Mutations in a nanobody designed against a bacterial Rieske domain protein

The target was a bacterial Rieske domain-containing protein: MSFTPVLPRDDLRDGDMRSVHVDGRGVLIVRFNGEVYAYEDRCAHQGVPLSEGTLHGYVLACRAHEWLFDVRNGQGINPALAFLRRFPVKIEDGQVLVDVGAPAA

Starting nanobody, numbered sequentially along the chain like the target: DVQLVESGGGVVQPGGSLRLSCVASGYSDSYIFMGWYRQAPGKEREKVAHINIFGSTYYADSAKGRFTISRDESKNTVYLQMNSLRPEDTAAYYCRAVAFEDITDYWGQGTLVTVSS

The predicted pose of the binder on its target:
């Protein structure tokens, strides 16, 4: 396990998302209500990048706005049994750090 | 609390059209999605169509090409335009809405659609 700095926290406002690459992996960084979340940039629906979708508050729609996810916990809203692969996140010295080597929870 | 009130059901001949309406009122003014389900006698309830908070629509295979969902966001109203109706479309049609505030499901009481053969 190792945390990699990926972007300054203040480059991301609430309701924003950003795609970054860490060790060859696409990672979606999302900020909502002051909290930052990281997920594999891959939709459970056919594996398309989540960064190609849209975000409204905590609701993330993957491309074509068909599958909806709650970015606070990675759980599907519709369909409810879908989920996103979440990565651990921490904030250090104003930087968002992500551990892409952590096991899926 | 949120209340959903459906209207527009009735009896129609095969090939006819009906327009269903669902009005949401209550504490929520924002919905992750609103949509229509139906249940025929002796069958399980099935999704027909929905429109989500982004304006994107979904249709079950049985509805594609014949039904159109739309929403008037300023009135919290969703519509289902049903064309080329078949006897197999006979069912109670239920409105469903999911509130943005807490991902809570709300259901209407249903409106009956009968397509006479």
């Amino acid at each position: 396990m190792s945390f990699t700095p990926v972007l300054p926290r203040d480059d991301l406002r609430d309701g924003d998302m950003r795609s970054v690459h860490v060790d060859g992996r696409g990672v979606l960084i999302v900020r909502f209500n002051g909290e930052v979340y990281a997920y594999e940039d891959r939709c459970a629906h056919q594996g398309v990048p989540l960064s190609e979708g849209t975000l409204h508050g905590y609701v993330l729609a993957c491309r074509a706005h068909e599958w909806l996810f709650d970015v606070r916990n990675g759980q599907g809203i519709n369909p409810a049994l879908a989920f996103l692969r979440r990565f651990p996140v921490k904030i250090e010295d104003g930087q968002v750090l992500v551990d892409v080597g952590a096991p899926a929870a | 609390d949120v209340q959903l009130v459906e209207s527009g059901g009735g009896v129609v001949q095969p090939g006819g059209s009906l327009r269903l309406s669902c009005v949401a009122s209550g504490y929520s003014d924002s919905y992750i999605f609103m949509g229509w389900y139906r249940q025929a006698p002796g069958k399980e309830r099935e999704k027909v169509a929905h429109i989500n908070i982004f304006g994107s629509t979904y249709y079950a295979d049985s509805a594609k090409g014949r039904f159109t969902i739309s929403r008037d966001e300023s009135k919290n109203t969703v519509y289902l335009q049903m064309n080329s109706l078949r006897p197999e479309d006979t069912a109670a049609y239920y409105c469903r809405a999911v509130a943005f505030e807490d991902i809570t499901d709300y259901w209407g009481q249903g409106t009956l659609v009968t397509v006479s053969s």

All structures and effects on binding come from a prediction model and are plausible estimates, not measurements.

The first variant, F54L/D102K, was predicted to bind far worse than the starting nanobody, which remained the parent sequence. In CDR2, binder Phe54 had rested against target Thr54, Leu55, His56, Val59, Ala61, His65 and Leu68, whereas Asp102 in CDR3 only grazed target Tyr58. The variant could not be placed reliably. Leucine may have covered the broad patch poorly, although the charge reversal could also have contributed.

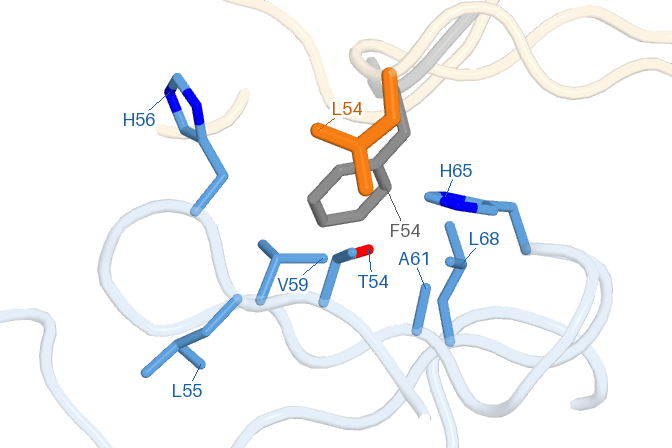
F54L overlaid on the parent's pose near target Leu55, His56 and Val59, with the old side chain gray, the new one orange and target residues blue. Here and below, any dashes link polar atoms that lie close in one sampled model; some don't hold up in repeat predictions, and the text doesn't count them.

N52Q/F54Y also ranked far worse and gave no dependable binding mode. Binder Asn52 had hydrogen-bonded to the backbone of target His65. Glutamine may have been too long for that bond, or the tyrosine hydroxyl may have suited the largely nonpolar patch badly.

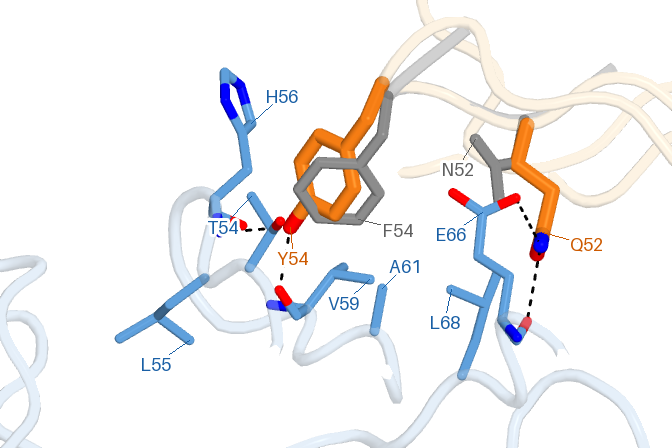
N52Q/F54Y with target Leu55, His56, Val59, Glu66 and Leu68.

S56R/F100Y was predicted to boost binding and became the parent sequence. Binder Ser56 had contacted target His65 and bonded to its backbone, while the longer, positively charged Arg56 formed a salt bridge with target Glu66. In CDR3, Tyr100 kept the backbone hydrogen bond to target Tyr58 and the packing against Tyr58 and Val59, but not the contact with target His56. Binder Asn52 lost its bond to target His65, and Phe54 its contact with target Leu68. The charge pair was a plausible source of the gain, though neither mutation was tested alone.

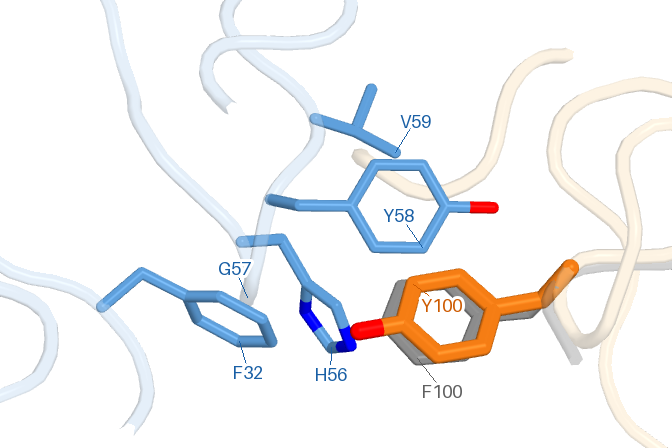
F100Y with target His56, Tyr58 and Val59.

Predicted affinity was far lower for Y58R/I103W, whose position on the target was uncertain. Binder Tyr58 in CDR2 had hydrogen-bonded to target Glu66, and Ile103 in CDR3 had lain against target Tyr58, Asp70 and Ile77. Arginine could in principle pair with Glu66, so the bulk of tryptophan was a possible cause.

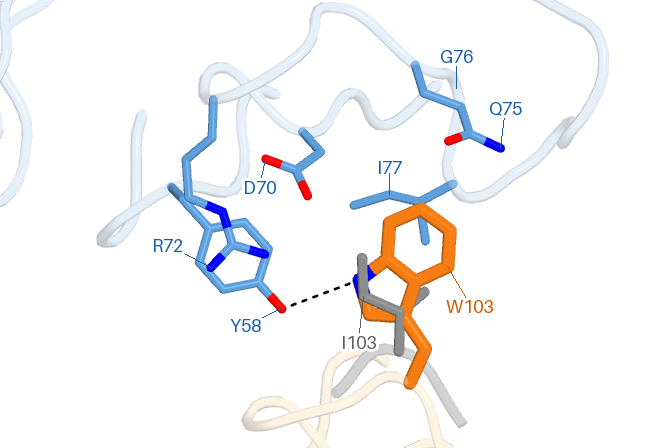
I103W with target Tyr58, Asp70, Arg72 and Ile77.

F54M/Y100V ranked far lower, with no credible complex. It removed the rings that the binder laid on either side of target Val59, at the Leu55 patch and at Tyr58. Flexible methionine and short valine probably could not reproduce those flat surfaces.

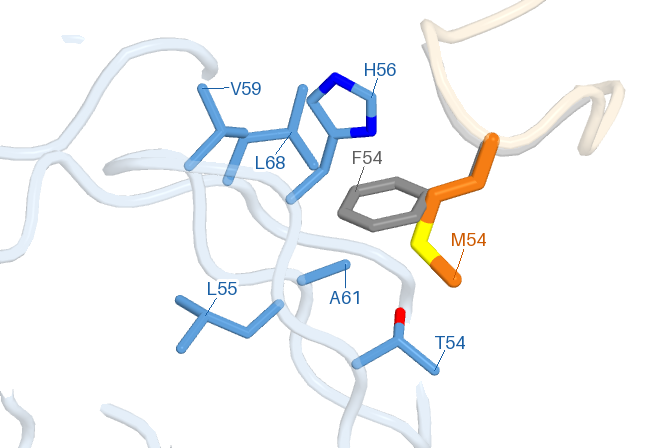
F54M overlaid on the parent's pose near target Leu55, His56, Val59 and Leu68.

I32L/N52L was predicted to diminish binding sharply, and no reliable arrangement emerged. In CDR1, binder Ile32 had nestled against target Tyr58, Val59 and Ile77, while Asn52 now hydrogen-bonded to target Glu66. Leucine branches differently from isoleucine and cannot replace the asparagine's side-chain bonding, so either change could have mattered.

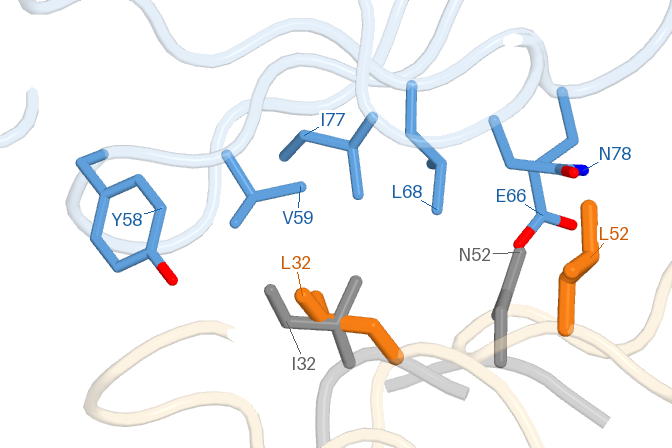
I32L/N52L with target Tyr58, Val59, Glu66 and Ile77.

I53D/I103V ranked far worse and likewise lacked a well-defined binding mode. Binder Ile53 in CDR2 had leaned on target His56. Aspartate put a charge in place of that nonpolar contact, while valine shortened the binder side chain facing target Tyr58 and Ile77.

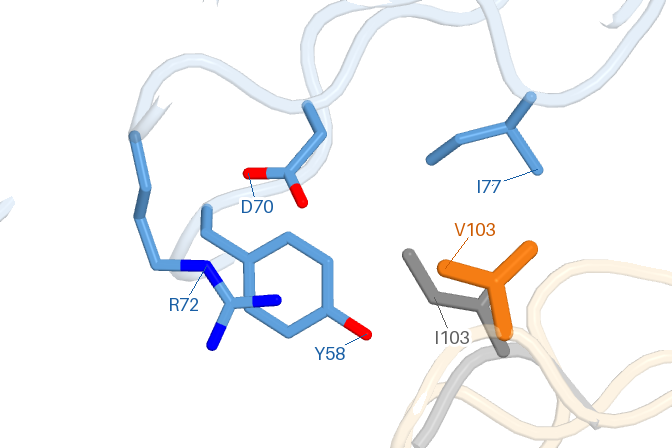
I103V overlaid on the parent's pose near target Tyr58, Asp70 and Ile77.

S30E/F33I, both in CDR1, was predicted to bind better and was carried forward. Binder Ser30 had made no consistent contact, but the longer Glu30 reached target His56 with a hydrogen bond. Binder Phe33 had touched target Asn78, whereas Ile33 met both Asn78 and Leu68, and binder Phe54 regained its own contact with Leu68. The new bond and the closer nonpolar fit may both have helped.

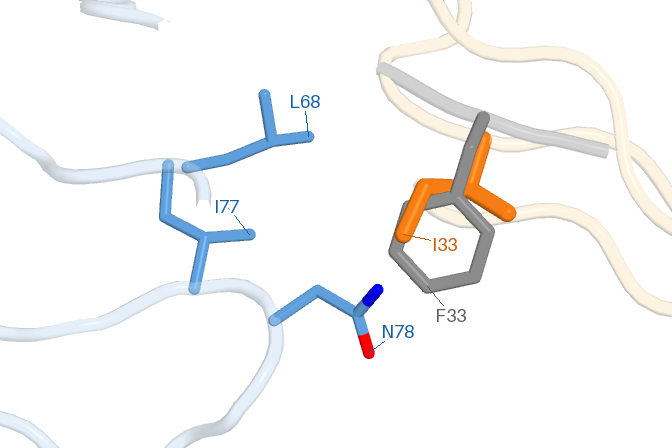
F33I with target Leu68, Ile77 and Asn78.

Y58E/Y100R had far lower predicted affinity and could not be positioned with confidence. Binder Tyr58 only brushed target Glu66 in this parent, but glutamate would have brought like charges together. Arginine also removed the binder ring lying against target Tyr58 and Val59.

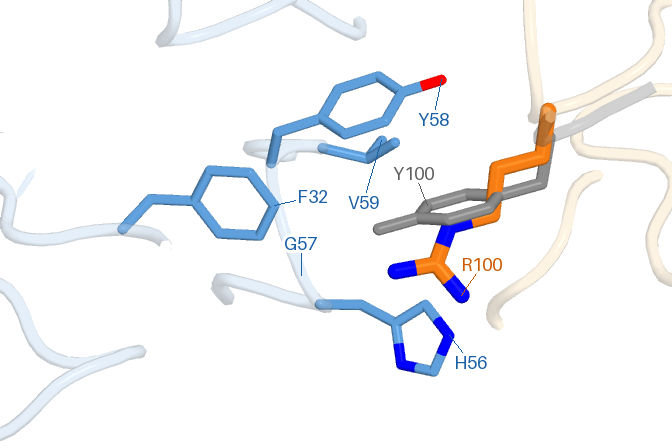
Y100R with target His56, Tyr58 and Val59.

V98L/I103Q, both in CDR3, ranked higher and became the parent sequence. Binder Val98 had no stable contact, and Leu98 only just reached target Ile77. Binder Gln103 exchanged the isoleucine's packing against target Tyr58 and Ile77 for a hydrogen bond to target Asp70. An amide suits that acidic neighbor, but its share of the gain was unresolved.

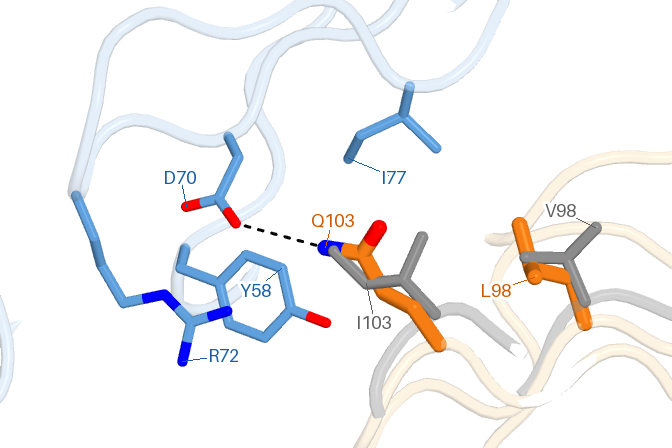
V98L/I103Q with target Tyr58, Asp70, Arg72 and Ile77.

T57S/Y100R was predicted to bind far worse. The CDR2 mutation removed only a glancing contact with target Glu66. Binder Arg100 still lay against target Tyr58 and Val59 and bonded through its own backbone, but the tyrosine's additional bond to the backbone of target Tyr58 was gone. Binder Ile32 also lost contact with that residue, and a new bond to it from Gln103 did not compensate. Loss of the ring seemed the likelier cause.

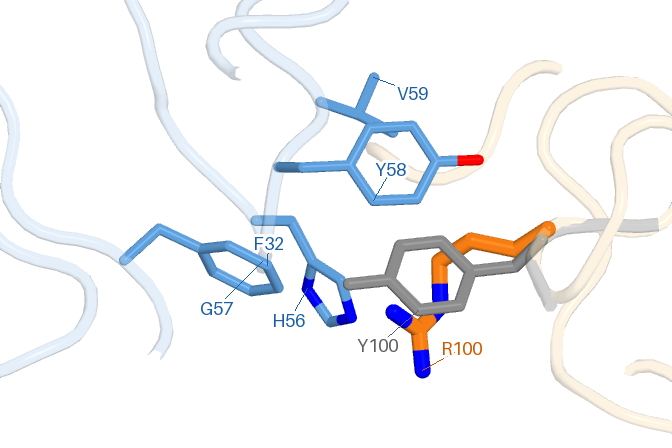
Y100R with target Gly57, Tyr58 and Val59.

R56S/Q103L ranked about level with the parent, which was retained. Binder Ser56 touched target His65 where Arg56 had touched Glu66. Binder Leu103 gave up the bond to target Asp70 and only skimmed it and the nearby Tyr58 and Arg72. Neither Arg56 nor Gln103 therefore appeared essential in this background.

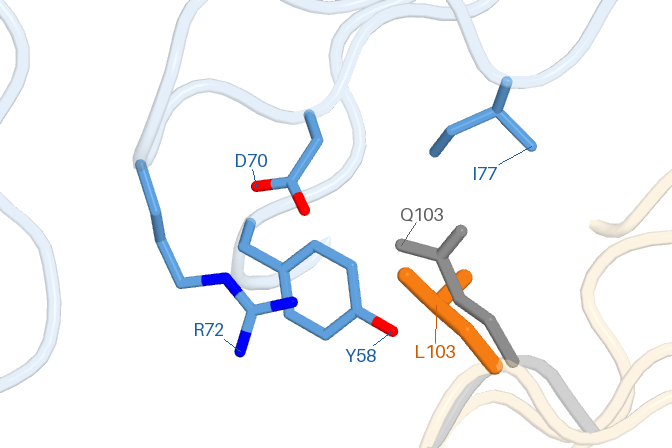
Q103L with target Tyr58, Asp70 and Arg72.

I33S/A99V ranked far lower, without a trustworthy complex. Serine was probably too small and polar to replace binder Ile33 against target Leu68 and Asn78. Binder Ala99 in CDR3 had been in faint contact with target Tyr58, and valine may have crowded the loop.

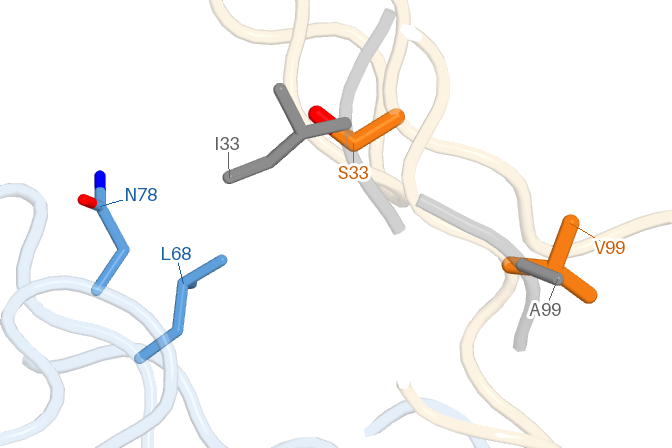
I33S/A99V overlaid on the parent's pose near target Leu68 and Asn78.

Predicted affinity was lower for I32V/Y100I. Binder Val32 kept target Val59 and Ile77 but no longer reached Tyr58. Binder Ile100 retained the packing and its own backbone bond, but lost the bond to the backbone of target Tyr58. Both smaller side chains thus loosened the hold on the same target residue, which may explain the decline.

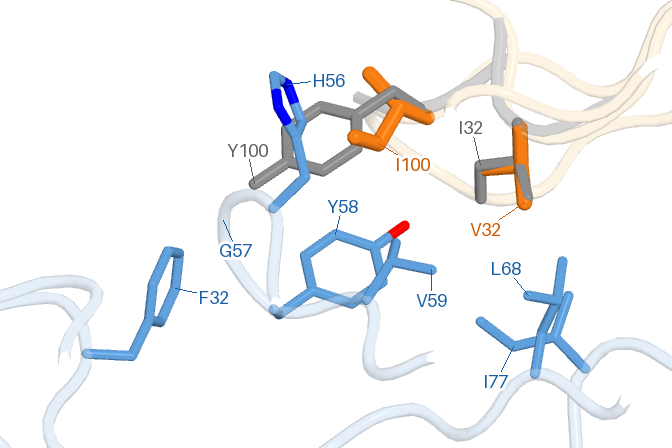
I32V/Y100I with target Tyr58, Val59 and Ile77.

Y58N/Q103L left predicted binding essentially unchanged and was not adopted. Binder Asn58 preserved the tyrosine's hydrogen bond and contact with target Glu66, suggesting that no ring was needed there. Binder Leu103 settled against target Tyr58 and Ile77, perhaps offsetting the lost bond to Asp70.

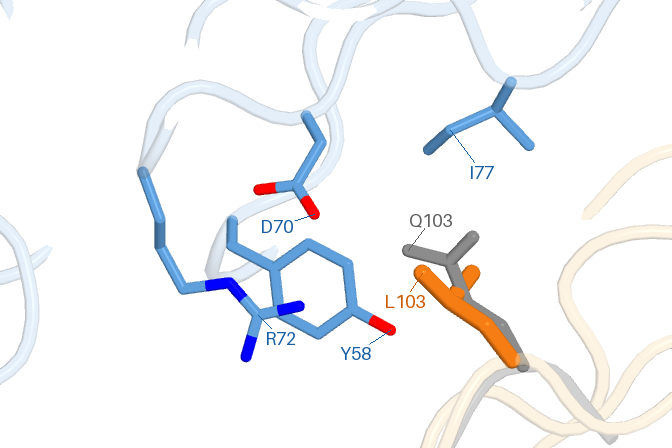
Q103L with target Tyr58, Asp70 and Ile77.

I53P/Y58F was predicted to bind far worse, and its placement was unreliable. Proline replaced the binder's isoleucine against target His56 and may have distorted CDR2 next to Phe54. Phenylalanine lacked the hydroxyl with which binder Tyr58 could bond to target Glu66.

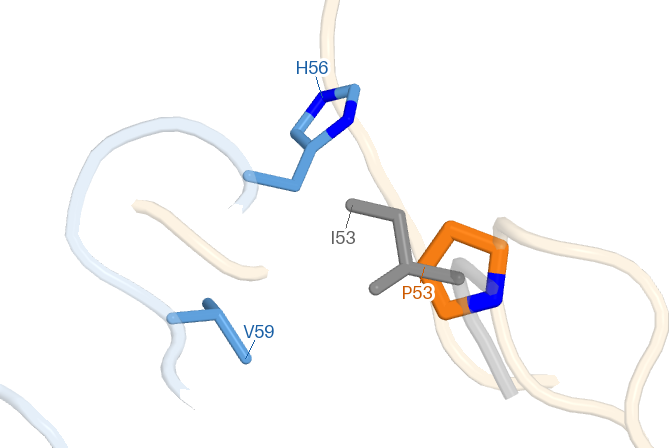
I53P overlaid on the parent's pose near target His56 and Val59.

D29G/Y58K ranked about the same as the parent and did not replace it. Binder position 29 in CDR1 made no lasting contact with either residue. Binder Lys58 stayed against target Glu66 without the hydrogen bond, suggesting that this bond was dispensable.

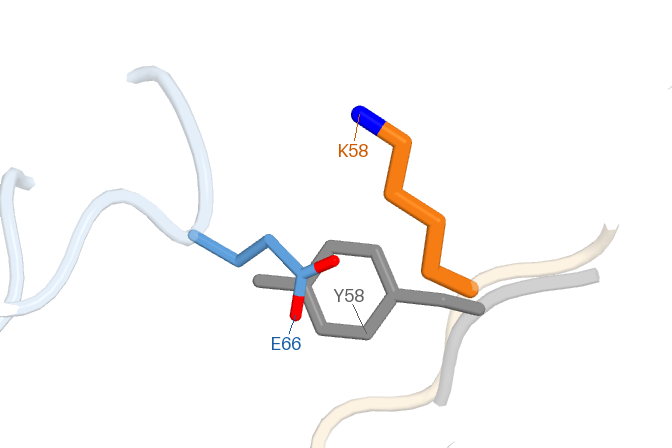
Y58K with target Glu66.

Y58N/Y100R ranked worse. This time binder Asn58 did not hold target Glu66. Binder Arg100 gained a hydrogen bond to target His56 but lost the one to the backbone of target Tyr58, and binder Ile32 again lost touch with that tyrosine. New backbone bonds from binder Asn52 to target His65 and from Arg56 to target Ala64 did not make up the difference. Because Y58N had been tolerated in another pairing, arginine was the likelier liability.

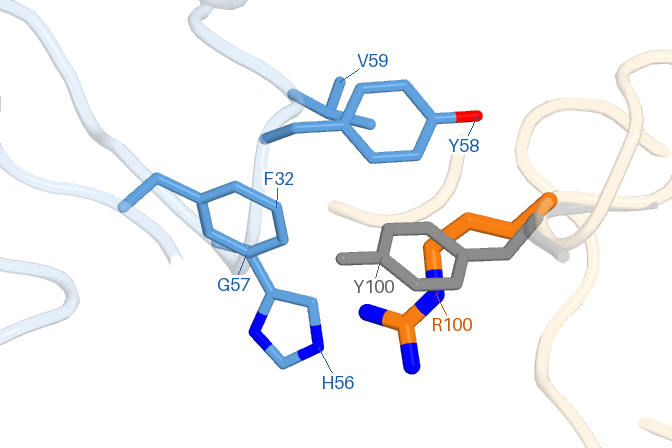
Y100R with target His56, Gly57, Tyr58 and Val59.

I33N/R56H was predicted to diminish binding. Binder Asn33 made only marginal contact with target Leu68 and Asn78, while the binder's new His56 left target Glu66 to hydrogen-bond with His65. Binder Glu30 lost its packing against target His56, and Ile32 its contact with target Tyr58. Since serine had been tolerated at binder position 56, the polar residue at 33 was the more probable cause.

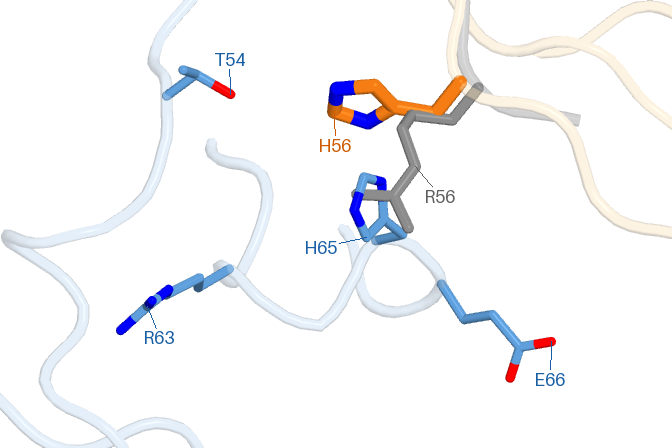
R56H with target Arg63, His65 and Glu66.

The best design overall was the V98L/I103Q variant, which carried S30E/F33I/S56R/V98L/F100Y/I103Q relative to the start. It was predicted to bind far better than the starting nanobody, with moderate confidence in the modelled interface.

Final sequence: DVQLVESGGGVVQPGGSLRLSCVASGYSDEYIIMGWYRQAPGKEREKVAHINIFGRTYYADSAKGRFTISRDESKNTVYLQMNSLRPEDTAAYYCRALAYEDQTDYWGQGTLVTVSS

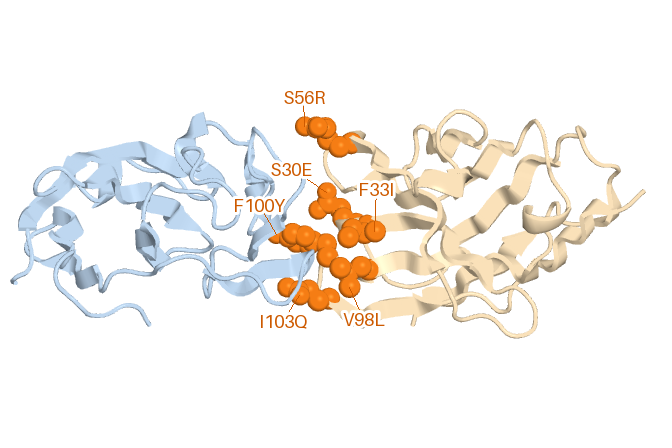
The final complex, with the target pale blue, the binder pale orange and the side chains that differ from the start as orange spheres.

Although mutations were always paired, the predictions favored a consistent nonpolar and aromatic core. Binder Phe54 covered target Thr54, Leu55, His56, Val59, Ala61 and Leu68, and binder Tyr100 lay against target Tyr58 and Val59 while hydrogen-bonding to Tyr58. Isoleucines completed the core, at binder position 32 against target Tyr58, Val59 and Ile77, at 33 against target Leu68 and Asn78, and at 53 against target His56.

At the edges, the predictions favored binder Glu30 toward target His56 and allowed more choice elsewhere. Arginine or serine served at binder position 56, tyrosine, asparagine or lysine at 58 facing target Glu66, and glutamine or leucine at 103 near target Asp70. The changes to avoid, judging from the lower-ranking pairs, were replacement of binder Asn52 or Phe54, a nonaromatic residue at 100, leucine or valine at 32, small polar residues at 33, aspartate or proline at 53, and tryptophan or valine at 103.